The target was a DUF371 domain-containing protein from Natranaeroarchaeum.

Target sequence: MEERISAHGHKHVSADHASTFEVTTDDFLTPAGDCILAIEADRAPADFDPEFVDACQDAEATITATVEVGGMSQSVTGSGHPDLSFESDRSAVVRASDHVDDRTVTVNADHGAIGIDDEIVDALAAGTELTLTLEVE

Starting nanobody, numbered sequentially rather than by an antibody scheme: QVQLQESGGGLVQAGGSLRLSCVASGRSISDFSMVWFRQAPGKERKFVAAIRGGRTWYAESVKGRFTISRDNAKNTVHLQMNSLKPEDTAVYYCHSLDGDTLDQYWGKGTQVTVSS

A model of the two together, with the target as the first chain:
Amino acid sequence: MEERISAHGHKHVSADHASTFEVTTDDFLTPAGDCILAIEADRAPADFDPEFVDACQDAEATITATVEVGGMSQSVTGSGHPDLSFESDRSAVVRASDHVDDRTVTVNADHGAIGIDDEIVDALAAGTELTLTLEVE
Amino acid sequence: QVQLQESGGGLVQAGGSLRLSCVASGRSISDFSMVWFRQAPGKERKFVAAIRGGRTWYAESVKGRFTISRDNAKNTVHLQMNSLKPEDTAVYYCHSLDGDTLDQYWGKGTQVTVSS
């Protein structure tokens, strides 16, 4: 099962945050927002199919987040969690920690924004389109 | 939970200076990203300056005139505004981002009015 979000980068993308990365519907990004990879997302967790959400609400579920940017692709793997609400209408956040709030789409992920390849980050800093695909098994 | 309170706004003549303060309570903000935004009447809120750790960033329109700084002992962020222009007239907002949870906090704003 999968869900997709389309967004685009911004000149202030740095991807320096160690424990998270984020795709947001916000139309701005400041330099202090070092977790944000892309802005003006077309969807948020509140838009996801209830069947996908139900599958993610299990600590034994594996959730793979794949970013596709400019013909490049990178994946990060994390876990489900029973408390994942998928109630945010603003942001999707991948977390390397076990912190859960209404934006969190996976926990215990392998890395945050700092683990994204420099070539992908450079393309995002040029404003390139990003597709985020979340797959649950 | 963090609460942010701005102060130091007011009326000043063009060419003058003001120093804004943003005092946080509830938790230490030493590891937070802190940002000043401003919003002129009828306009969208715009980035002014940011500080994270020892790094600072400025909007082009304020570079060289404004300085952001942090006093961790007082849990406070400052914006020193020099060579003020009428176009700097706005409500200035303090914003913080927790580096761990990504929780965001906003102050209620302080009015800055620069007269010619």

All structures and binding effects described here were predicted by computation, not measured.

## Candidate 1: W57M

The binder's Trp57, in CDR2, rested against target Pro31. W57M was predicted to be damaging, and the starting design remained the reference. The variant could not be placed reliably on the target. A flat aromatic ring stacks well on proline, and flexible methionine was probably a poor substitute.

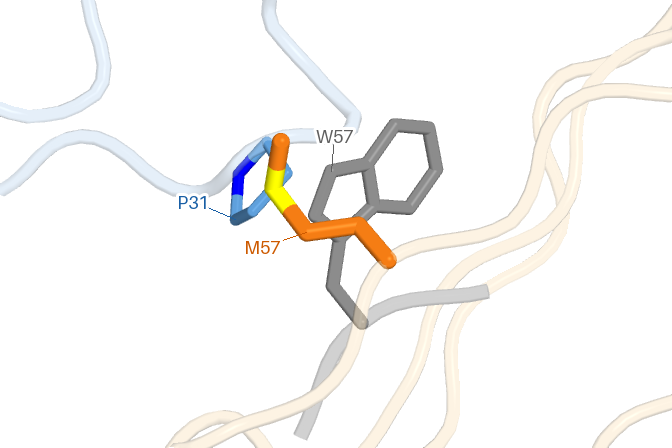
W57M beside target Pro31, with the old side chain gray, the new one orange and the target blue. These views use one predicted model apiece and draw its polar contacts as dashes; the discussion ignores those that don't recur across predictions.

## Candidate 2: R52K

Arg52, also in CDR2, lay against target Asp34 and formed a salt bridge with it. R52K was predicted to be advantageous and became the reference. Lysine kept the salt bridge without the packing, so the contacts did not explain the gain.

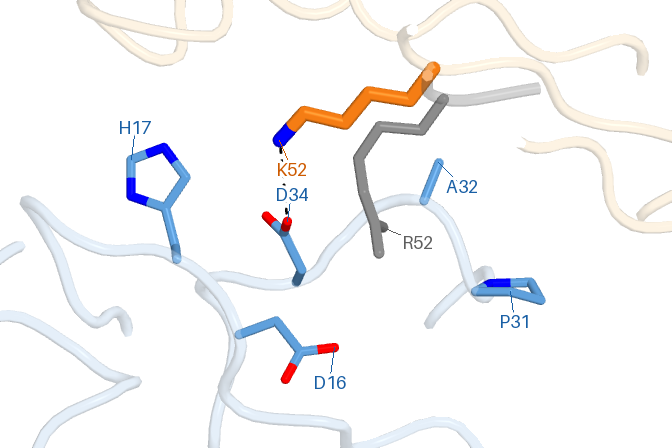
R52K with target Asp16, His17, Pro31, Ala32 and Asp34.

## Candidate 3: D100E+L102I+Q104R

In the binder's CDR3, Asp100 grazed target Thr20 and Arg95, while Gln104 had no lasting contact. Binder Leu102 sat against target Thr20, Cys35 and Val93, with a backbone hydrogen bond to Arg103.

The combination was predicted to be advantageous, and all three mutations were carried forward. Glu100 hydrogen-bonded to target Ser19. Ile102 kept the backbone bond and nestled among target His17, Cys35, Val93 and Arg103. Arg104 formed a salt bridge with target Glu22, despite the target's nearby Arg90 and Arg103. Any of these changes could have contributed.

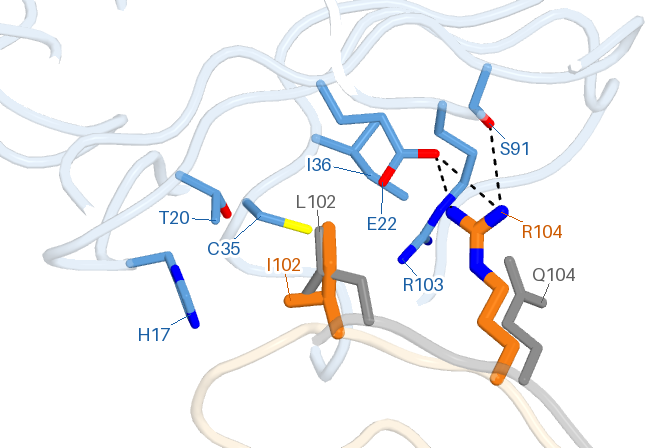
L102I+Q104R with target residues including His17, Glu22, Cys35 and Arg103.

## Candidate 4: S33W+E100Y+I102E

Ser33 in CDR1 brushed target Ala32, Glu100 bonded to target Ser19, and Ile102 covered target Cys35 and Val93. Together, the mutations were predicted to be severely damaging and were dropped. No dependable binding mode emerged. A charge on that nonpolar patch was a plausible cause, though either new aromatic residue could also have interfered.

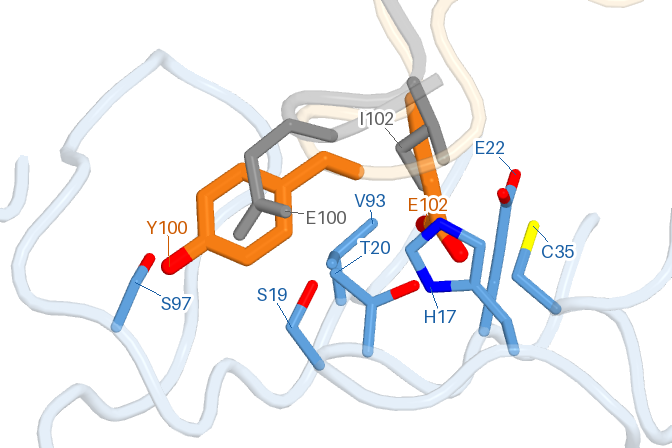
E100Y+I102E laid onto the earlier design's pose, near target Ser19, Cys35 and Val93.

## Candidate 5: T101E

Thr101 in CDR3 leaned on target His99 and made backbone hydrogen bonds to target Arg95 and Arg103. Predicted to be strongly damaging, T101E was set aside. The complex was too uncertain to interpret, but the loop may have needed threonine's compact, branched shape to align its backbone.

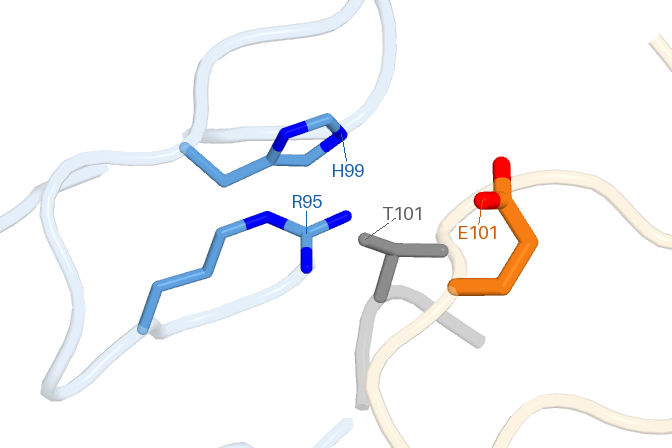
T101E laid onto the earlier design's pose, with target Arg95 and His99.

## Candidate 6: S33H+K52Q+I102L

The binder's Ser33 skimmed target Ala32, Lys52 paired with target Asp34, and Ile102 occupied the nonpolar patch. This set was predicted to be highly damaging and was discarded, with no credible placement. Since leucine had been accommodated at position 102 earlier, suspicion fell on the lost positive charge or the added histidine.

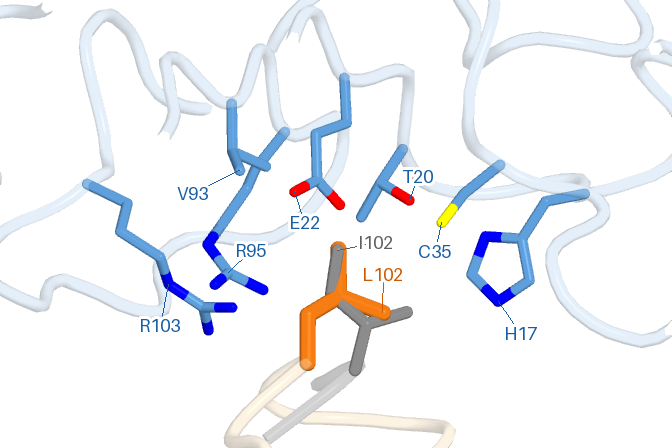
I102L with target residues including His17, Thr20, Cys35 and Val93.

## Candidate 7: D103G

The binder's Asp103, in CDR3, formed a salt bridge with target Arg103 while lying near the like-charged target Asp101. D103G was predicted to be very damaging, so the reference stood. The variant's placement was unresolved. Glycine removed the charge and probably loosened the loop, and either could have mattered.

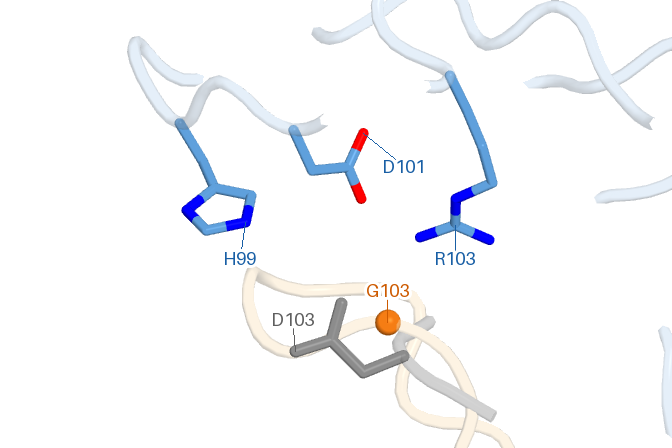
D103G with target His99, Asp101 and Arg103.

## Candidate 8: L97Q

Leu97, early in CDR3, had no consistent contact with the target. L97Q was predicted to be strongly advantageous and joined the reference. Glutamine made only glancing contact with target Ala32, Asp34 and Cys35. Its amide may have suited this partly polar loop better than leucine did, although such light contacts did not account for so large a gain.

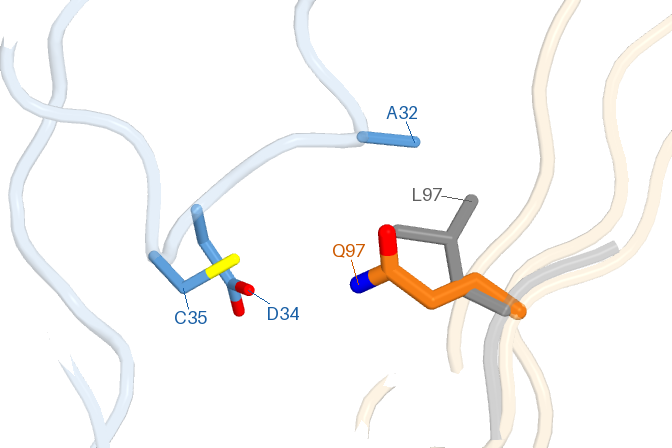
L97Q with target Ala32, Asp34 and Cys35.

## Candidate 9: K52R+I102F+D103N

Binder Lys52 and Asp103 formed salt bridges with target Asp34 and Arg103, respectively, and Ile102 filled the nonpolar patch. The three mutations were predicted to be severely damaging and were not kept. No trustworthy complex resulted. Arginine had already served at position 52, so phenylalanine's bulk or the loss of aspartate's charge seemed likelier causes.

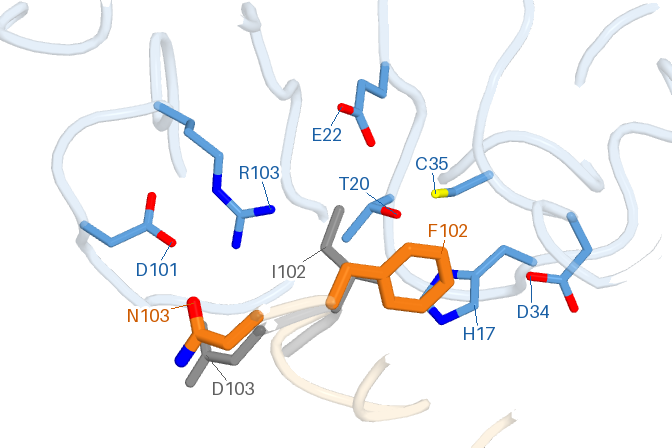
I102F+D103N laid onto the earlier design's pose, near target His17, Cys35, Asp101 and Arg103.

## Candidate 10: T101P

Binder Thr101 still touched target His99 and bonded through the backbone to target Arg95 and Arg103. Proline here was predicted to be highly damaging and was rejected, leaving no reliable structure. Its ring restricts the backbone and removes the amide hydrogen, so it may have disturbed the loop geometry, as suspected for glutamate.

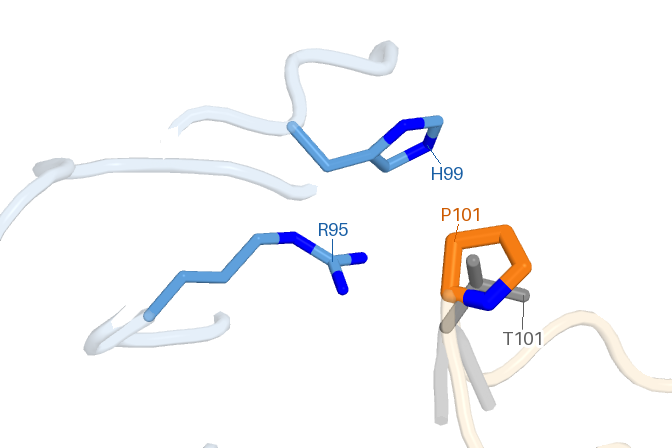
T101P with target Arg95 and His99.

## Candidate 11: K52H

Lys52 supplied CDR2's salt bridge to target Asp34. K52H was predicted to be strongly damaging, and lysine stayed. The binder shifted, bringing His52 against target Ser97. Glu100 lost its hydrogen bond to target Ser19, and Thr101 its backbone bond to target Arg103. Shorter and mostly neutral, histidine probably could not hold the binder at Asp34.

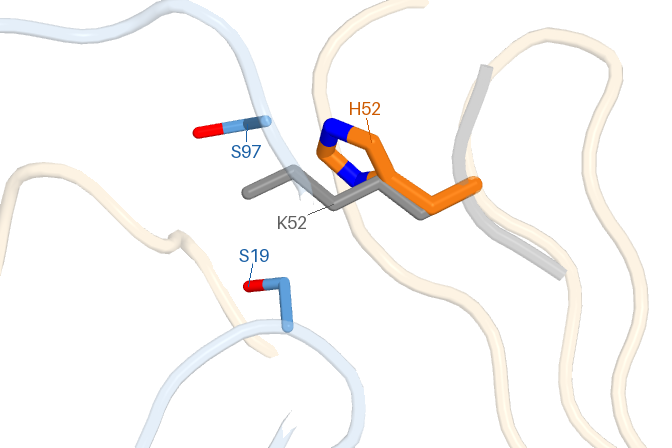
K52H with target Ser19 and Ser97, the old binder laid onto the new pose.

## Candidate 12: Q97G

Binder Gln97 lightly touched target Ala32, Asp34 and Cys35. Removing its side chain was predicted to be very damaging, and the reference was unchanged. Gly97 had no persistent contact, and the binder moved. It gained packing against target Phe28, Ala32 and Gly33, but CDR3 lost backbone bonds to target His17, Ser19 and Arg95. Glutamine may therefore have helped to position the loop.

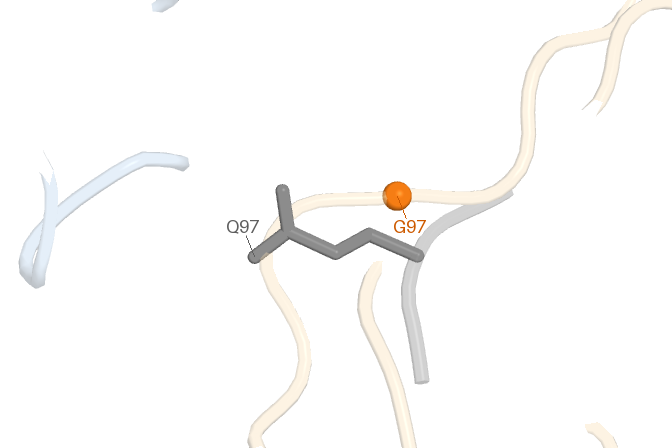
Q97G, the old binder laid onto the new pose, with no target residue close enough to draw.

## Candidate 13: I102Q

Binder Ile102 lay among target His17, Cys35, Val93 and Arg103. I102Q was predicted to be severely damaging and went no further. Glutamine kept the backbone bond to target Arg103, touched His17, Thr20 and Cys35, and hydrogen-bonded to His17, but no longer met Val93. Binder Glu100 also lost its bonds to target Ser19. New contacts elsewhere, with target Asp26, Phe28 and Ala32, apparently did not offset a poorer nonpolar fit.

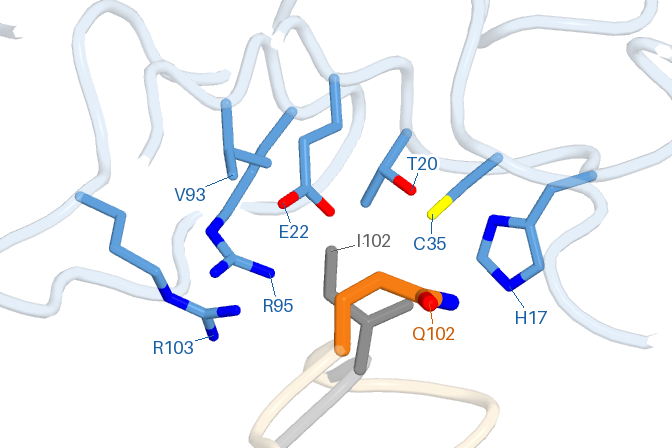
I102Q with target residues including His17, Thr20, Cys35 and Val93.

## Candidate 14: R104H

Arg104 in CDR3 paired with target Glu22, close to the positive target Arg103. R104H, predicted to be highly damaging, was not adopted. Histidine only grazed target Arg103, while binder Trp57 gained contact with target Ala32. The lost salt bridge was probably worth more than any relief from charge repulsion.

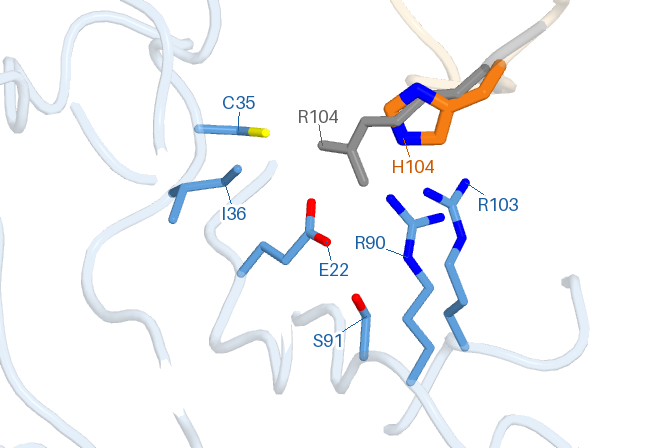
R104H with target residues including Glu22, Arg90 and Arg103.

## Candidate 15: D103Q

Binder Asp103 bridged to target Arg103 beside target Asp101. The change to glutamine was predicted to be strongly damaging, so aspartate remained. Gln103 scarcely reached either residue, and Glu100 lost its bonds to target Ser19. Together with D103G, this suggested that the negative charge mattered despite the neighboring acid.

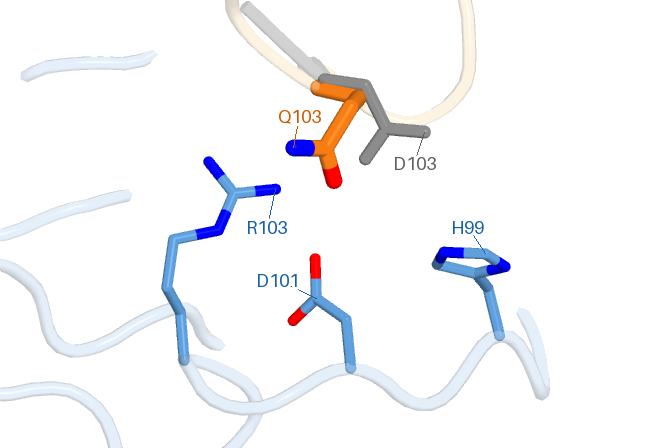
D103Q with target His99, Asp101 and Arg103.

## Candidate 16: K52Q

This mutation, now made alone, replaced the binder lysine paired with target Asp34. It was predicted to be very damaging and was dropped, with no convincing binding mode. As with histidine, the missing positive charge was the likely reason, and it could have sufficed to explain candidate 6.

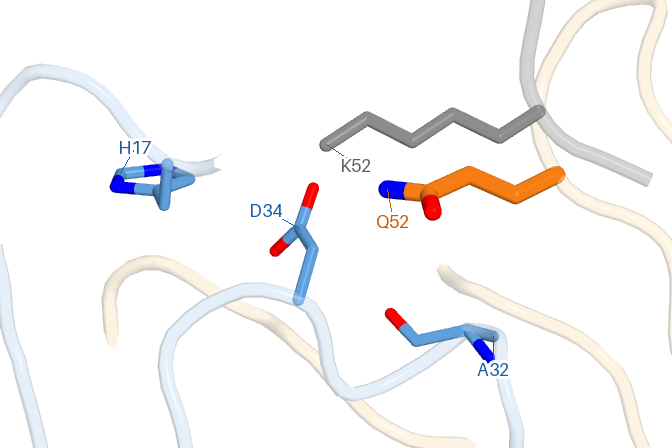
K52Q with target His17, Ala32 and Asp34.

## Candidate 17: I102D

Binder Ile102 made nonpolar contact with target Cys35 and Val93. Aspartate in its place was predicted to be severely damaging and was not retained. Its contacts could not be assigned, but a short, charged side chain would probably cover this patch poorly and be costly to remove from water.

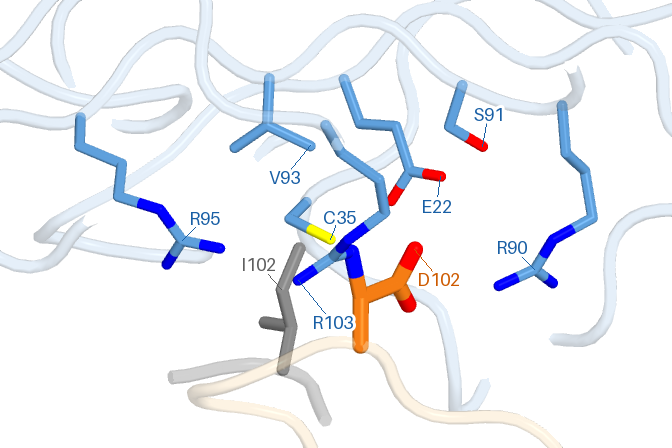
I102D with target residues including Glu22, Cys35, Val93 and Arg95.

## Candidate 18: I102K

The same isoleucine, which also lay against target His17 and Arg103, became lysine. I102K was predicted to be highly damaging, and the reference held. Again the binder's placement was uncertain. With acidic, basic and neutral polar replacements all disfavored, the position appeared to need a hydrophobic side chain.

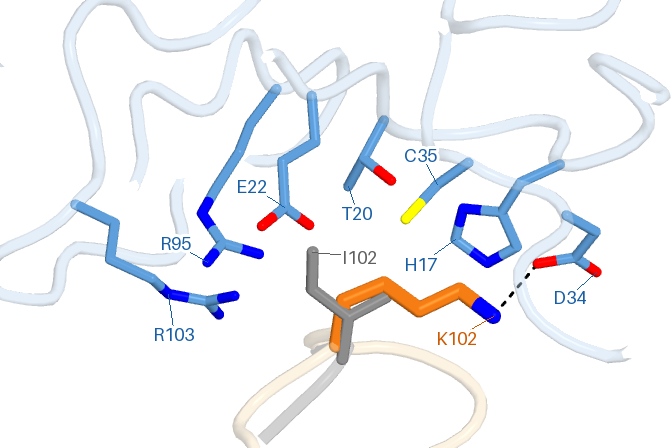
I102K with target residues including His17, Cys35, Arg95 and Arg103.

## The resulting design

The best design was candidate 8, carrying R52K+L97Q+D100E+L102I+Q104R. Together these mutations were predicted to be strongly advantageous over the start, and the interface was modelled with confidence.

Final sequence: QVQLQESGGGLVQAGGSLRLSCVASGRSISDFSMVWFRQAPGKERKFVAAIKGGRTWYAESVKGRFTISRDNAKNTVHLQMNSLKPEDTAVYYCHSQDGETIDRYWGKGTQVTVSS

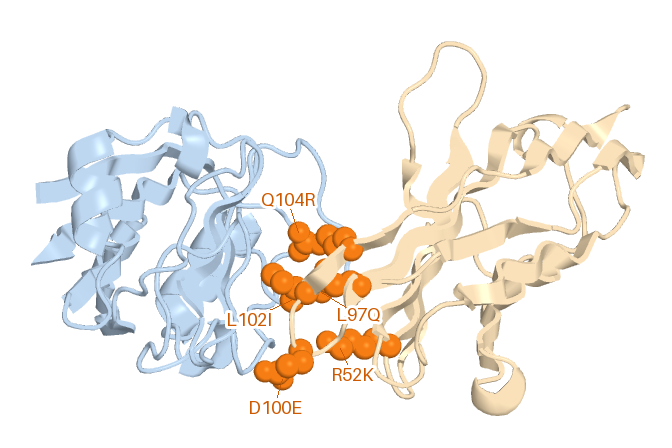
The final complex, with the target pale blue, the binder pale orange and the mutated side chains as orange spheres.

## What the predictions favored

The predictions favored a CDR3 whose residues 99 to 102 made backbone hydrogen bonds to target His17, Ser19, Arg95 and Arg103. Within that loop, they preferred threonine at 101 and an aliphatic residue such as isoleucine at 102, over target Cys35 and Val93. Glutamine at 97 was strongly preferred to leucine or glycine despite its light contacts. Binder Glu100 bonded to target Ser19, but its contribution was never isolated.

Around this core, the favored charges complemented the target: lysine at 52 for target Asp34, aspartate at 103 for target Arg103, and arginine at 104 for target Glu22. Aromatic binder residues covered target Phe28, Thr30 and Pro31. Of these, Trp57 was preferred to methionine, while framework Phe37 and Phe47 were never varied.

The predictions argued against neutralizing position 52, 103 or 104, putting a polar or charged side chain at 102, and placing glutamate or proline at 101. Extra peripheral contacts did not compensate when CDR3 lost its hydrogen bonds.